The starting design is a 63-residue helical minibinder directed at an RNase III domain-containing protein from Myxococcota.

Target sequence: MPPEMPPDEQPTAPVPAATPTLATTLATTSVSTAVREPALATRSVRTQSWIGDAVFELQVRVRVARRGDFPVDRLDAIKAEIVRAERQAELLDAITPELDEAEAALVRRARNTTPPSSARGRRSMQCYRAASALEALIACWWLAPEGLARFEALLGPHLDAAIERAALLRAHKLRRG

Starting binder: MLSDEERRRLYERYGGPGFPAFYEALQEIFEEAGDDDDELERQVAELLKRFPRSSVRAFLRLQ

A model of the two together, with the target as the first chain:
């Protein structure tokens, strides 16, 4: 096992520590008055969810990796627990009281436009719609100049807590057999 | 899992008296819940309300 690091110190990131984050780079190089991809902001909710799926997965993967230097199979197992529809529905529920009017309207629209599936029960379909709505919301944040800050403020703490729980549960399963 | 010396160093470095209580409570949950994933998740969620996030991070770094 590698030596323990102090609690307030992060492992060295694969990107050099002096390299600006993507959010910092975008803020530095853009005029603060414009949506970065205005054409994409007008795309369908399904396209937004499709984009948000990738953004959410990237965020989850990075946060899971921060929790420990685990083998890739464990990283993937923890990630899988977070990206499933039931967990995403829980995350959406947790942040719903803090959404502004535009965000709440987007979430309602995304829930209403998610296609029904005859293979899913009512509960499972509700979770699937909530997950798609969360992904559409994440995409809207990603496309906006201040969206990363919004993601971190609202979703970040809930996401980190969920990941920590999943990581603890996975550690138990691996250690006890 | 941890030697007595490793446990003592972790107390001194990461959490004072809180980390041993967290560790013991977590191990008890793991033993009691066994393979019941829903019960395990429920009990872990309740445990995490009672302890600082630094204890969770310290435990995970031991893994």
């Amino acid at each position: 096992m590698p030596p323990e690091m102090p609690p307030d110190e992060q492992p060295t990131a694969p990107v050099p520590a002096a390299t600006p984050t993507l959010a910092t780079t975008l803020a530095t190089t853009s005029v603060s008055t414009a949506v970065r991809e205005p054409a994409l902001a007008t795309r369908s909710v399904r396209t937004q969810s499709w984009i948000g799926d990738a953004v959410f997965e990237l965020q989850v993967r990075v946060r899971v990796a921060r929790r420990g230097d685990f083998p890739v199979d464990r990283l993937d197992a923890i990630k899988a627990e977070i990206v499933r529809a039931e967990r995403q529905a829980e995350l959406l529920d947790a942040i719903t009281p803090e959404l502004d009017e535009a965000e709440a309207a987007l979430v309602r629209r995304a829930r209403n436009t998610t296609p029904p599936s005859s293979a899913r029960g009512r509960r499972s379909m509700q979770c699937y719609r909530a997950a798609s709505a969360l992904e559409a919301l994440i995409a809207c944040w990603w496309l906006a100049p201040e969206g990363l800050a919004r993601f971190e403020a609202l979703l970040g703490p809930h996401l980190d807590a969920a990941i920590e729980r999943a990581a603890l549960l996975r550690a138990h399963k691996l250690r006890r057999g | 899992m941890l030697s007595d010396e490793e446990r003592r160093r972790l107390y001194e470095r990461y959490g004072g008296p809180g980390f041993p209580a967290f560790y013991e409570a977590l191990q008890e949950i793991f033993e009691e819940a066994g393979d019941d994933d829903d019960e395990l998740e429920r009990q872990v969620a309740e445990l995490l309300k009672r302890f600082p996030r630094s204890s969770v991070r310290a435990f995970l770094r031991l893994q």

All structures and effects on binding described here are computed, and none has been measured.

The binder lies mainly along the target's helical stretch from Ala161 to Arg175. Binder Val44, Leu48, Val56, Phe59 and Leu60 gather around target Leu168, while binder Phe30 and Leu40 rest against target His172. Salt bridges surround this core, linking binder Asp37, Glu41 and Arg53 to target Lys173, Arg87 and Glu164, respectively. Every replacement is in the binder, and each mutant is compared with the template, the best design so far.

## Mutant 1: positions 56 and 60

With Val56 to Lys and Leu60 to Val, predicted binding is essentially unchanged, and the template stays. Both original residues touch target Leu168. Lysine could pair with nearby target Glu164, offsetting lost hydrophobic contact, but the mutant cannot be placed reliably enough to tell.

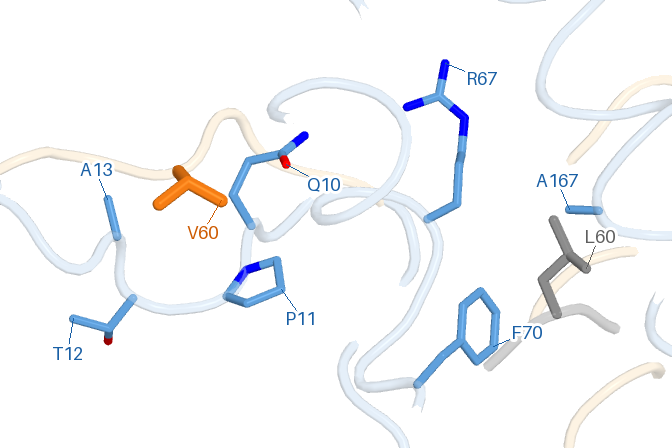
Leu60 to Val, overlaid on the template's pose near target Arg67, Phe70 and Ala167, with the old side chain gray, the new one orange and target residues blue. These views use one predicted model apiece and draw its polar contacts as dashes; a bond that most other predictions lack is treated as absent in the text.

## Mutant 2: positions 14 and 30

Tyr14 to Trp with Phe30 to Leu is expected to reduce affinity and is not kept. Tyr14 has no stable target contact, whereas Phe30 lies against target His172. Leucine may cover that histidine less well than a flat ring does, though the mutant's binding mode is uncertain.

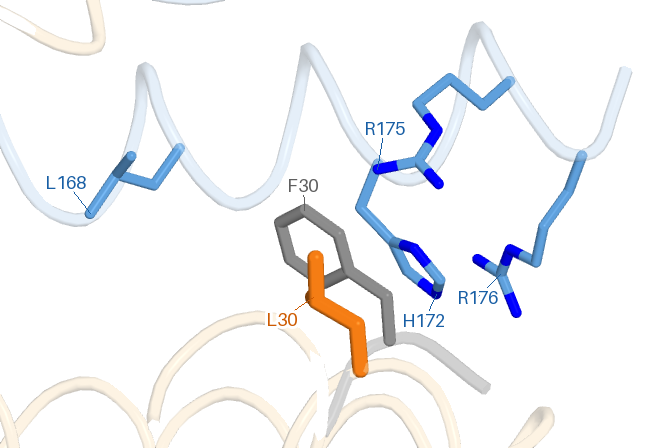
Phe30 to Leu, beside target Leu168, His172, Arg175 and Arg176.

## Mutant 3: positions 30 and 45

Phe30 to Tyr and Ala45 to Thr greatly improve predicted binding, and this mutant becomes the template. Tyrosine keeps the ring against target His172 and adds a hydrogen bond to the backbone of target Leu168. Position 45 only grazes target Arg165 before and after. The new hydroxyl is therefore the likelier cause, although it is not tested alone and binder Arg57 also gains a salt bridge to target Glu164.

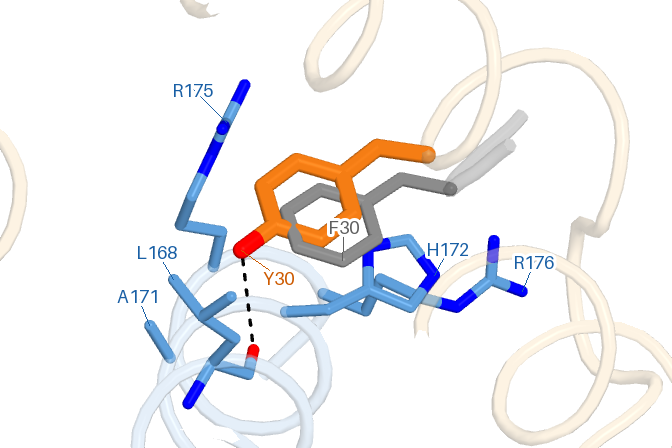
Phe30 to Tyr, with target Leu168, Ala171 and His172.

## Mutant 4: positions 35 and 59

Asp35 to Tyr with Phe59 to Asp is predicted to destabilize the complex severely and is dropped. In the template, Asp35 pairs with target Arg176 and Phe59 covers target Leu168. No dependable arrangement emerges for the mutant, but removing a charge pair and setting a carboxylate against leucine could both be costly.

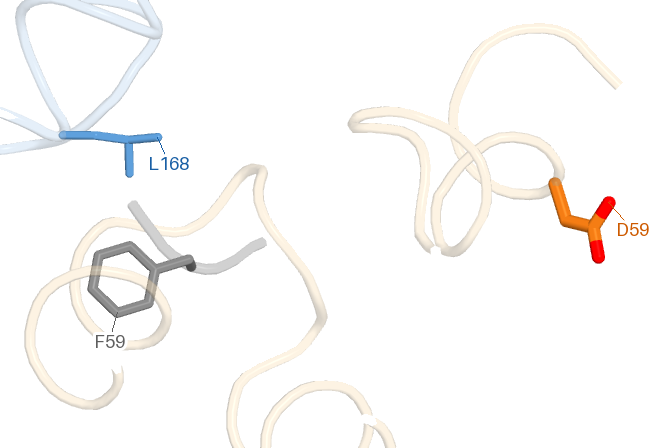
Phe59 to Asp, overlaid on the template's pose beside target Leu168.

## Mutant 5: positions 56 and 63

After Val56 to Asn and Gln63 to Leu, predicted binding is much reduced, so the template stands. Val56 sits against target Glu164 and Leu168, while Gln63 only brushes the target. Asparagine's polar amide may be a poor neighbor for the leucine, although the new contacts are unresolved.

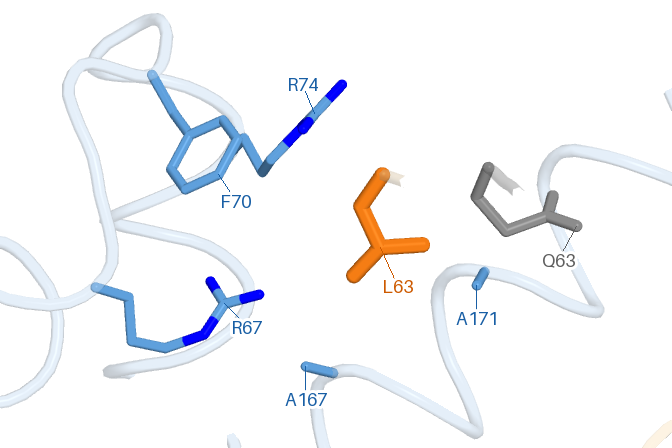
Gln63 to Leu, near target Phe70, Arg74 and Ala171.

## Mutant 6: positions 40 and 57

Leu40 to Tyr and Arg57 to Leu are expected to reduce affinity sharply, and neither is retained. Tyr40 forms hydrogen bonds to the backbone of target Arg165 and Leu169 but gives up leucine's contact with target His172, which also loses its bond to binder Gly34. Leu57 cannot keep the salt bridge to target Glu164. The added hydrogen bonds apparently fail to repay these losses.

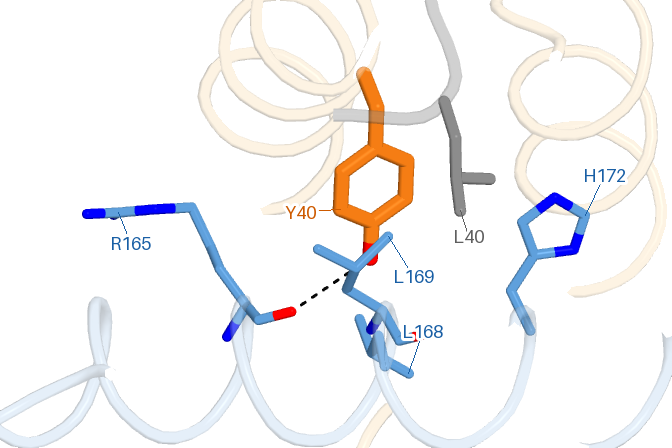
Leu40 to Tyr, among target Arg165, Leu168, Leu169 and His172.

## Mutant 7: positions 34 and 56

Gly34 to Val together with Val56 to Tyr greatly reduces predicted binding and is discarded. The Gly34 backbone hydrogen bonds to target His172 and Arg176, and a branched residue may distort that loop. Tyrosine could also crowd the space beside target Leu168. Without a reliable model of the complex, both remain conjectures.

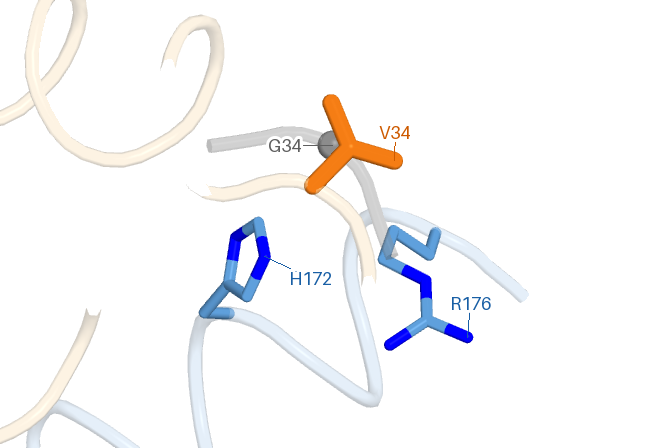
Gly34 to Val, next to target His172 and Arg176.

## Mutant 8: positions 34 and 41

For Gly34 to Glu and Glu41 to Tyr, the prediction is a strongly destabilized complex, and the template is retained. Glu41 pairs with target Arg87 and touches target Leu169. The mutant's placement is uncertain, but it removes that charge along with the glycine whose flexibility may let the loop reach the target.

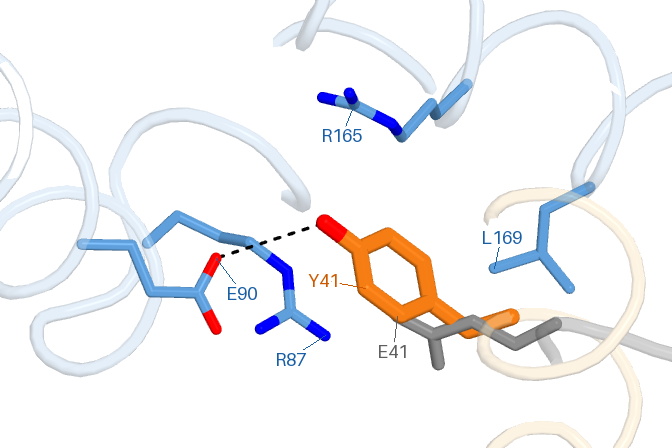
Glu41 to Tyr, with target Arg87, Glu90, Arg165 and Leu169.

## Mutant 9: positions 53 and 60

Arg53 to Lys with Leu60 to Tyr is expected to reduce affinity substantially and is set aside. Lysine could in principle preserve the salt bridge to target Glu164. Leu60 nestles among target Arg67, Phe70, Ala167 and Leu168, where tyrosine may be too large, though no trustworthy structure confirms this.

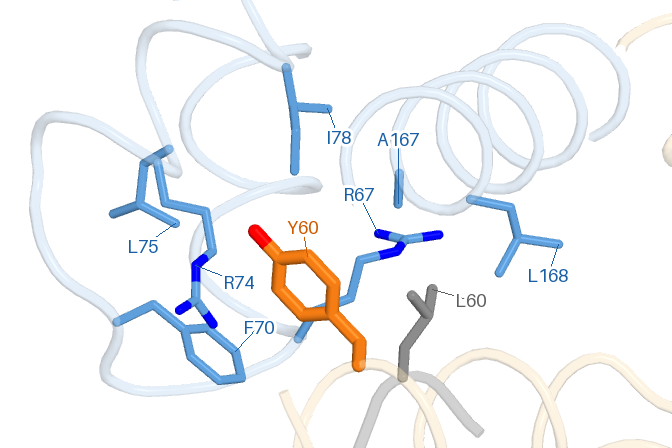
Leu60 to Tyr, among target Arg67, Phe70, Ala167 and Leu168.

## Mutant 10: positions 14 and 48

With Tyr14 to Arg and Leu48 to Met, predicted binding is improved, and both enter the template. Position 14 makes no lasting target contact in either form. Met48 keeps leucine's contacts with target Arg165 and Leu168 and also reaches Glu164. Its longer, flexible chain plausibly follows the helix surface better, although an indirect contribution from Arg14 is possible.

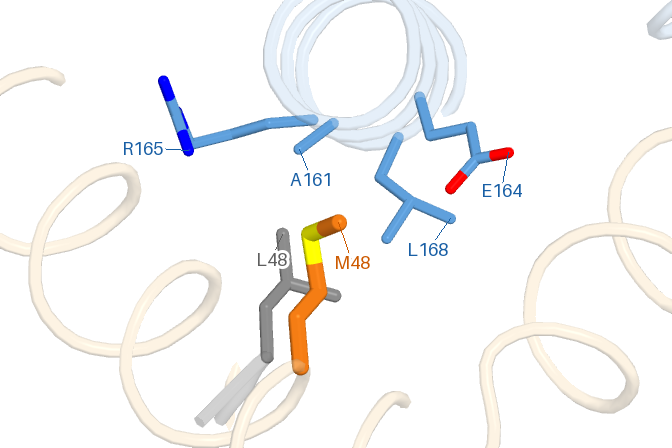
Leu48 to Met, against target Ala161, Glu164, Arg165 and Leu168.

## Mutant 11: positions 19 and 56

Phe19 to Ala and Val56 to Arg are predicted to destabilize the complex markedly, so the pair is rejected. Arg56 forms a salt bridge with target Glu164 but lacks valine's contact with Leu168, and binder Arg53 and Arg57 both lose their bridges to that glutamate. Position 19 has no regular target contact, though removing its ring might alter the binder's own packing. The loss cannot be assigned to either replacement alone.

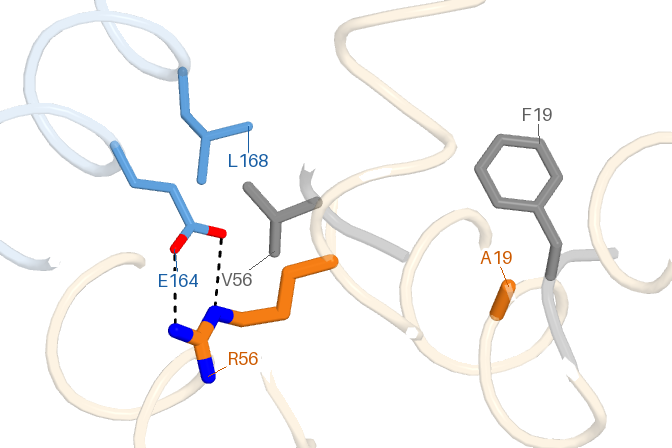
Val56 to Arg and Phe19 to Ala, with target Glu164 and Leu168.

## Mutant 12: positions 43 and 51

Gln43 to Arg with Phe51 to Leu reduces predicted binding and is not carried forward. Neither position consistently touches the target before or after, so the contacts do not explain the result.

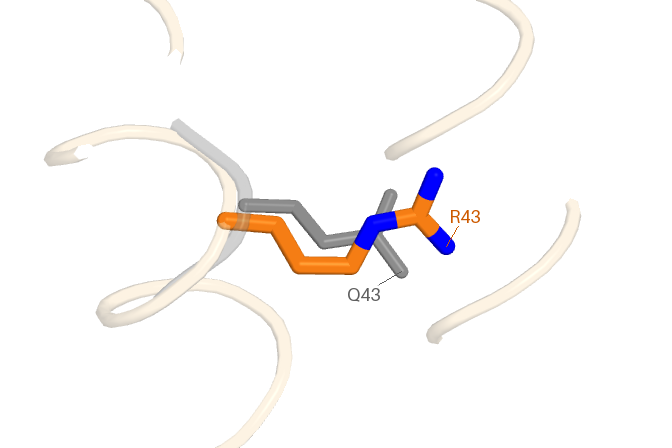
Gln43 to Arg, with no target residue near enough to show.

## Mutant 13: positions 19 and 27

Phe19 to Ala and Gln27 to Met leave expected affinity about the same, and the template holds. Position 27 trades a hydrogen bond to target Arg175 for packing against it, while position 19 still makes no steady contact. The exchange may be even, or the replacements may have opposing effects.

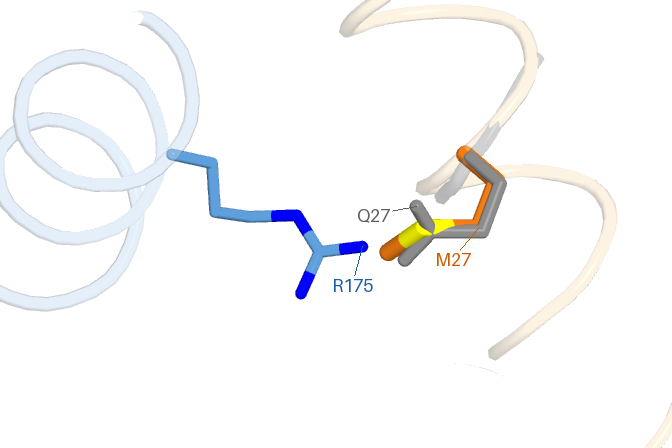
Gln27 to Met, beside target Arg175.

## Mutant 14: positions 31 and 37

After Glu31 to Asp and Asp37 to Glu, predicted binding is effectively unchanged, and neither is adopted. Asp31 gains a salt bridge to target Arg175, while Glu37 loses the one to target Lys173. Gain and loss may cancel, with side-chain length deciding which charges meet.

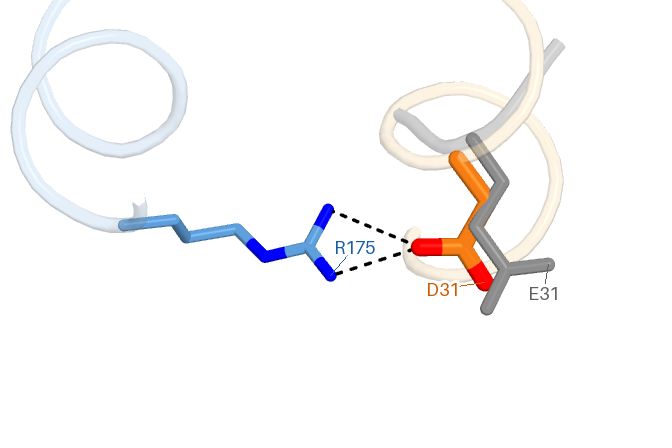
Glu31 to Asp, near target Arg175.

## Mutant 15: positions 44 and 56

Val44 to Leu with Val56 to Tyr is expected to reduce affinity greatly and is dropped. Both valines touch target Leu168, and Val44 also meets target Leu169. Enlarging them may overfill the core, although the mutant has no well-defined binding mode. Tyr56 is shared with mutant 7, so Leu44 need not be responsible.

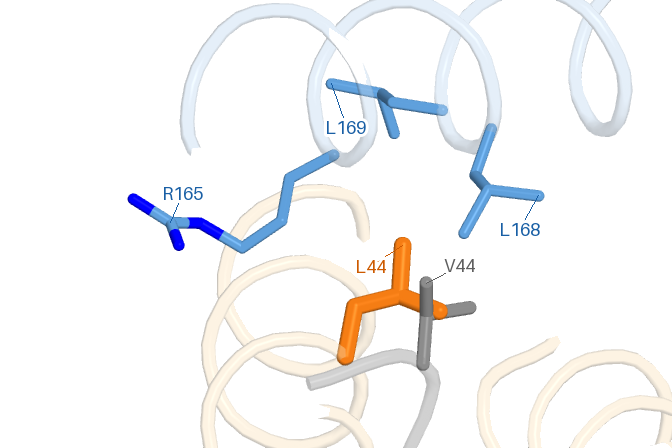
Val44 to Leu, with target Arg165, Leu168 and Leu169.

## Mutant 16: positions 27 and 56

Gln27 to Met and Val56 to Arg are predicted to stabilize the complex, giving a new template. Met27 lies against target Arg175 in place of a hydrogen bond. Arg56 takes over binder Arg53's salt bridge to target Glu164 and, unlike in mutant 11, preserves contact with target Leu168. Binder Arg57 keeps its own bridge and adds one to target Asp160. Each replacement brought no gain when paired with Ala19, which suggests that the accompanying change matters.

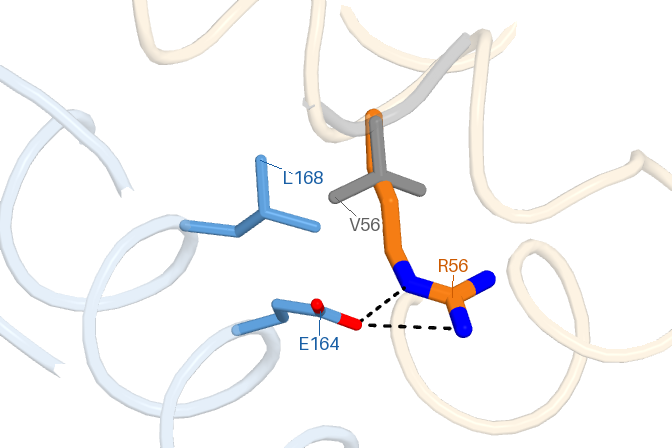
Val56 to Arg, against target Glu164 and Leu168.

## Mutant 17: positions 26 and 40

With Leu26 to Ala and Leu40 to Glu, predicted binding is sharply reduced, and the template stays. Leu26 only skims target Leu168, but Leu40 covers target Leu169 and His172. The new contacts cannot be established; burying a charge at position 40 and opening a cavity at position 26 are both plausible costs.

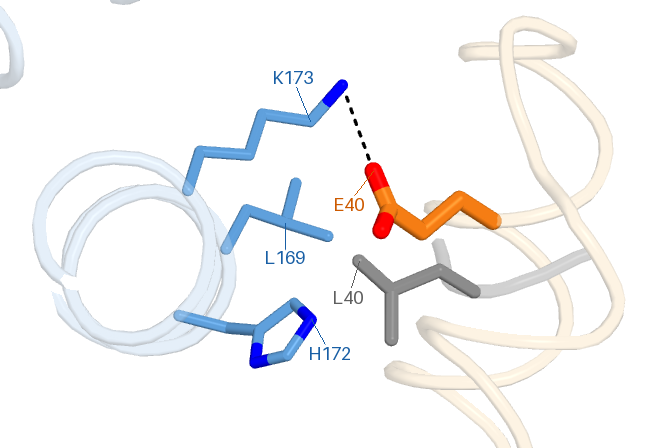
Leu40 to Glu, near target Leu169, His172 and Lys173.

## Mutant 18: positions 45 and 56

Thr45 to Asp with Arg56 to Val makes little difference to predicted binding and is not kept. Asp45 turns a glancing contact with target Arg165 into a salt bridge. Val56 maintains the packing, and binder Arg53 resumes pairing with target Glu164. Bridges to target Arg87 and Asp160 disappear, perhaps balancing the gains.

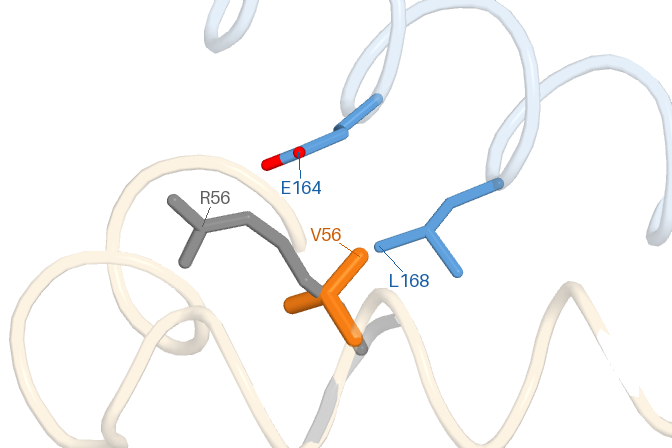
Arg56 to Val, beside target Glu164 and Leu168.

## Mutant 19: positions 35 and 48

Asp35 to Gln and Met48 to Ile are predicted to destabilize the complex strongly and are rejected. Neutral glutamine cannot reproduce the salt bridge to target Arg176, and branched isoleucine may not follow methionine across target Ala161, Arg165 and Leu168. The modelled complex is too uncertain to confirm either explanation.

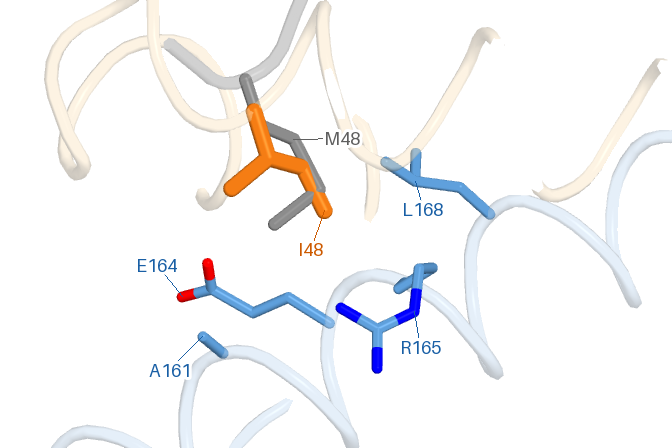
Met48 to Ile, with target Ala161, Glu164, Arg165 and Leu168.

## The resulting design

Mutant 16 is the best design overall, with predicted binding greatly improved over the start and a confidently modelled interface. It carries Tyr14 to Arg, Gln27 to Met, Phe30 to Tyr, Ala45 to Thr, Leu48 to Met and Val56 to Arg.

Final binder: MLSDEERRRLYERRGGPGFPAFYEALMEIYEEAGDDDDELERQVTELMKRFPRSSRRAFLRLQ

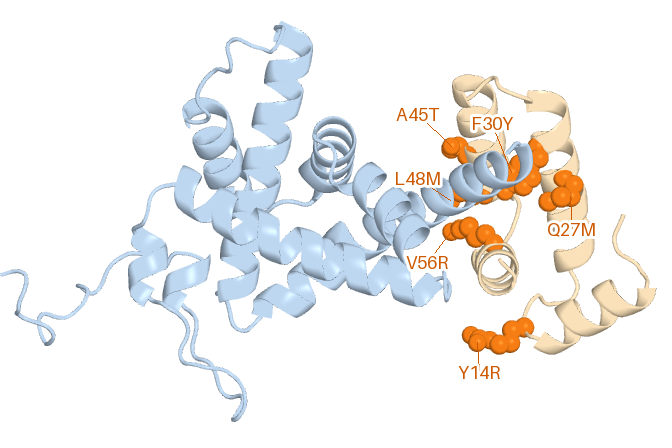
The whole final complex, with the target pale blue, the binder pale orange and side chains that differ from the start as orange spheres.

## What the target wants

The predictions favor a closely fitted hydrophobic surface around target Leu168 and Leu169, supplied by binder Leu40, Val44, Phe59, Leu60 and a flexible Met48. At binder position 30 they favor tyrosine, which both covers target His172 and hydrogen bonds to the target backbone. Position 56 can be valine or arginine, apparently provided it stays against target Leu168 while a binder arginine pairs with target Glu164.

Around this core, the predictions favor complementary charges: binder Arg56 and Arg57 toward the acidic patch of target Asp160 and Glu164, binder Glu41 toward target Arg87 and Arg165, and binder Asp35 toward target Arg176. Glycine is favored at binder position 34, where the backbone itself bonds to the target.

The changes to avoid are tyrosine at binder positions 40, 56 or 60, acidic residues at 40 or 59, and loss of Gly34 or the charges at 35, 41 and 57. These warnings are inferences, because every replacement comes paired with another. A new hydrogen bond or salt bridge should not be expected to enhance affinity by itself, so weigh it against the contacts lost along the way.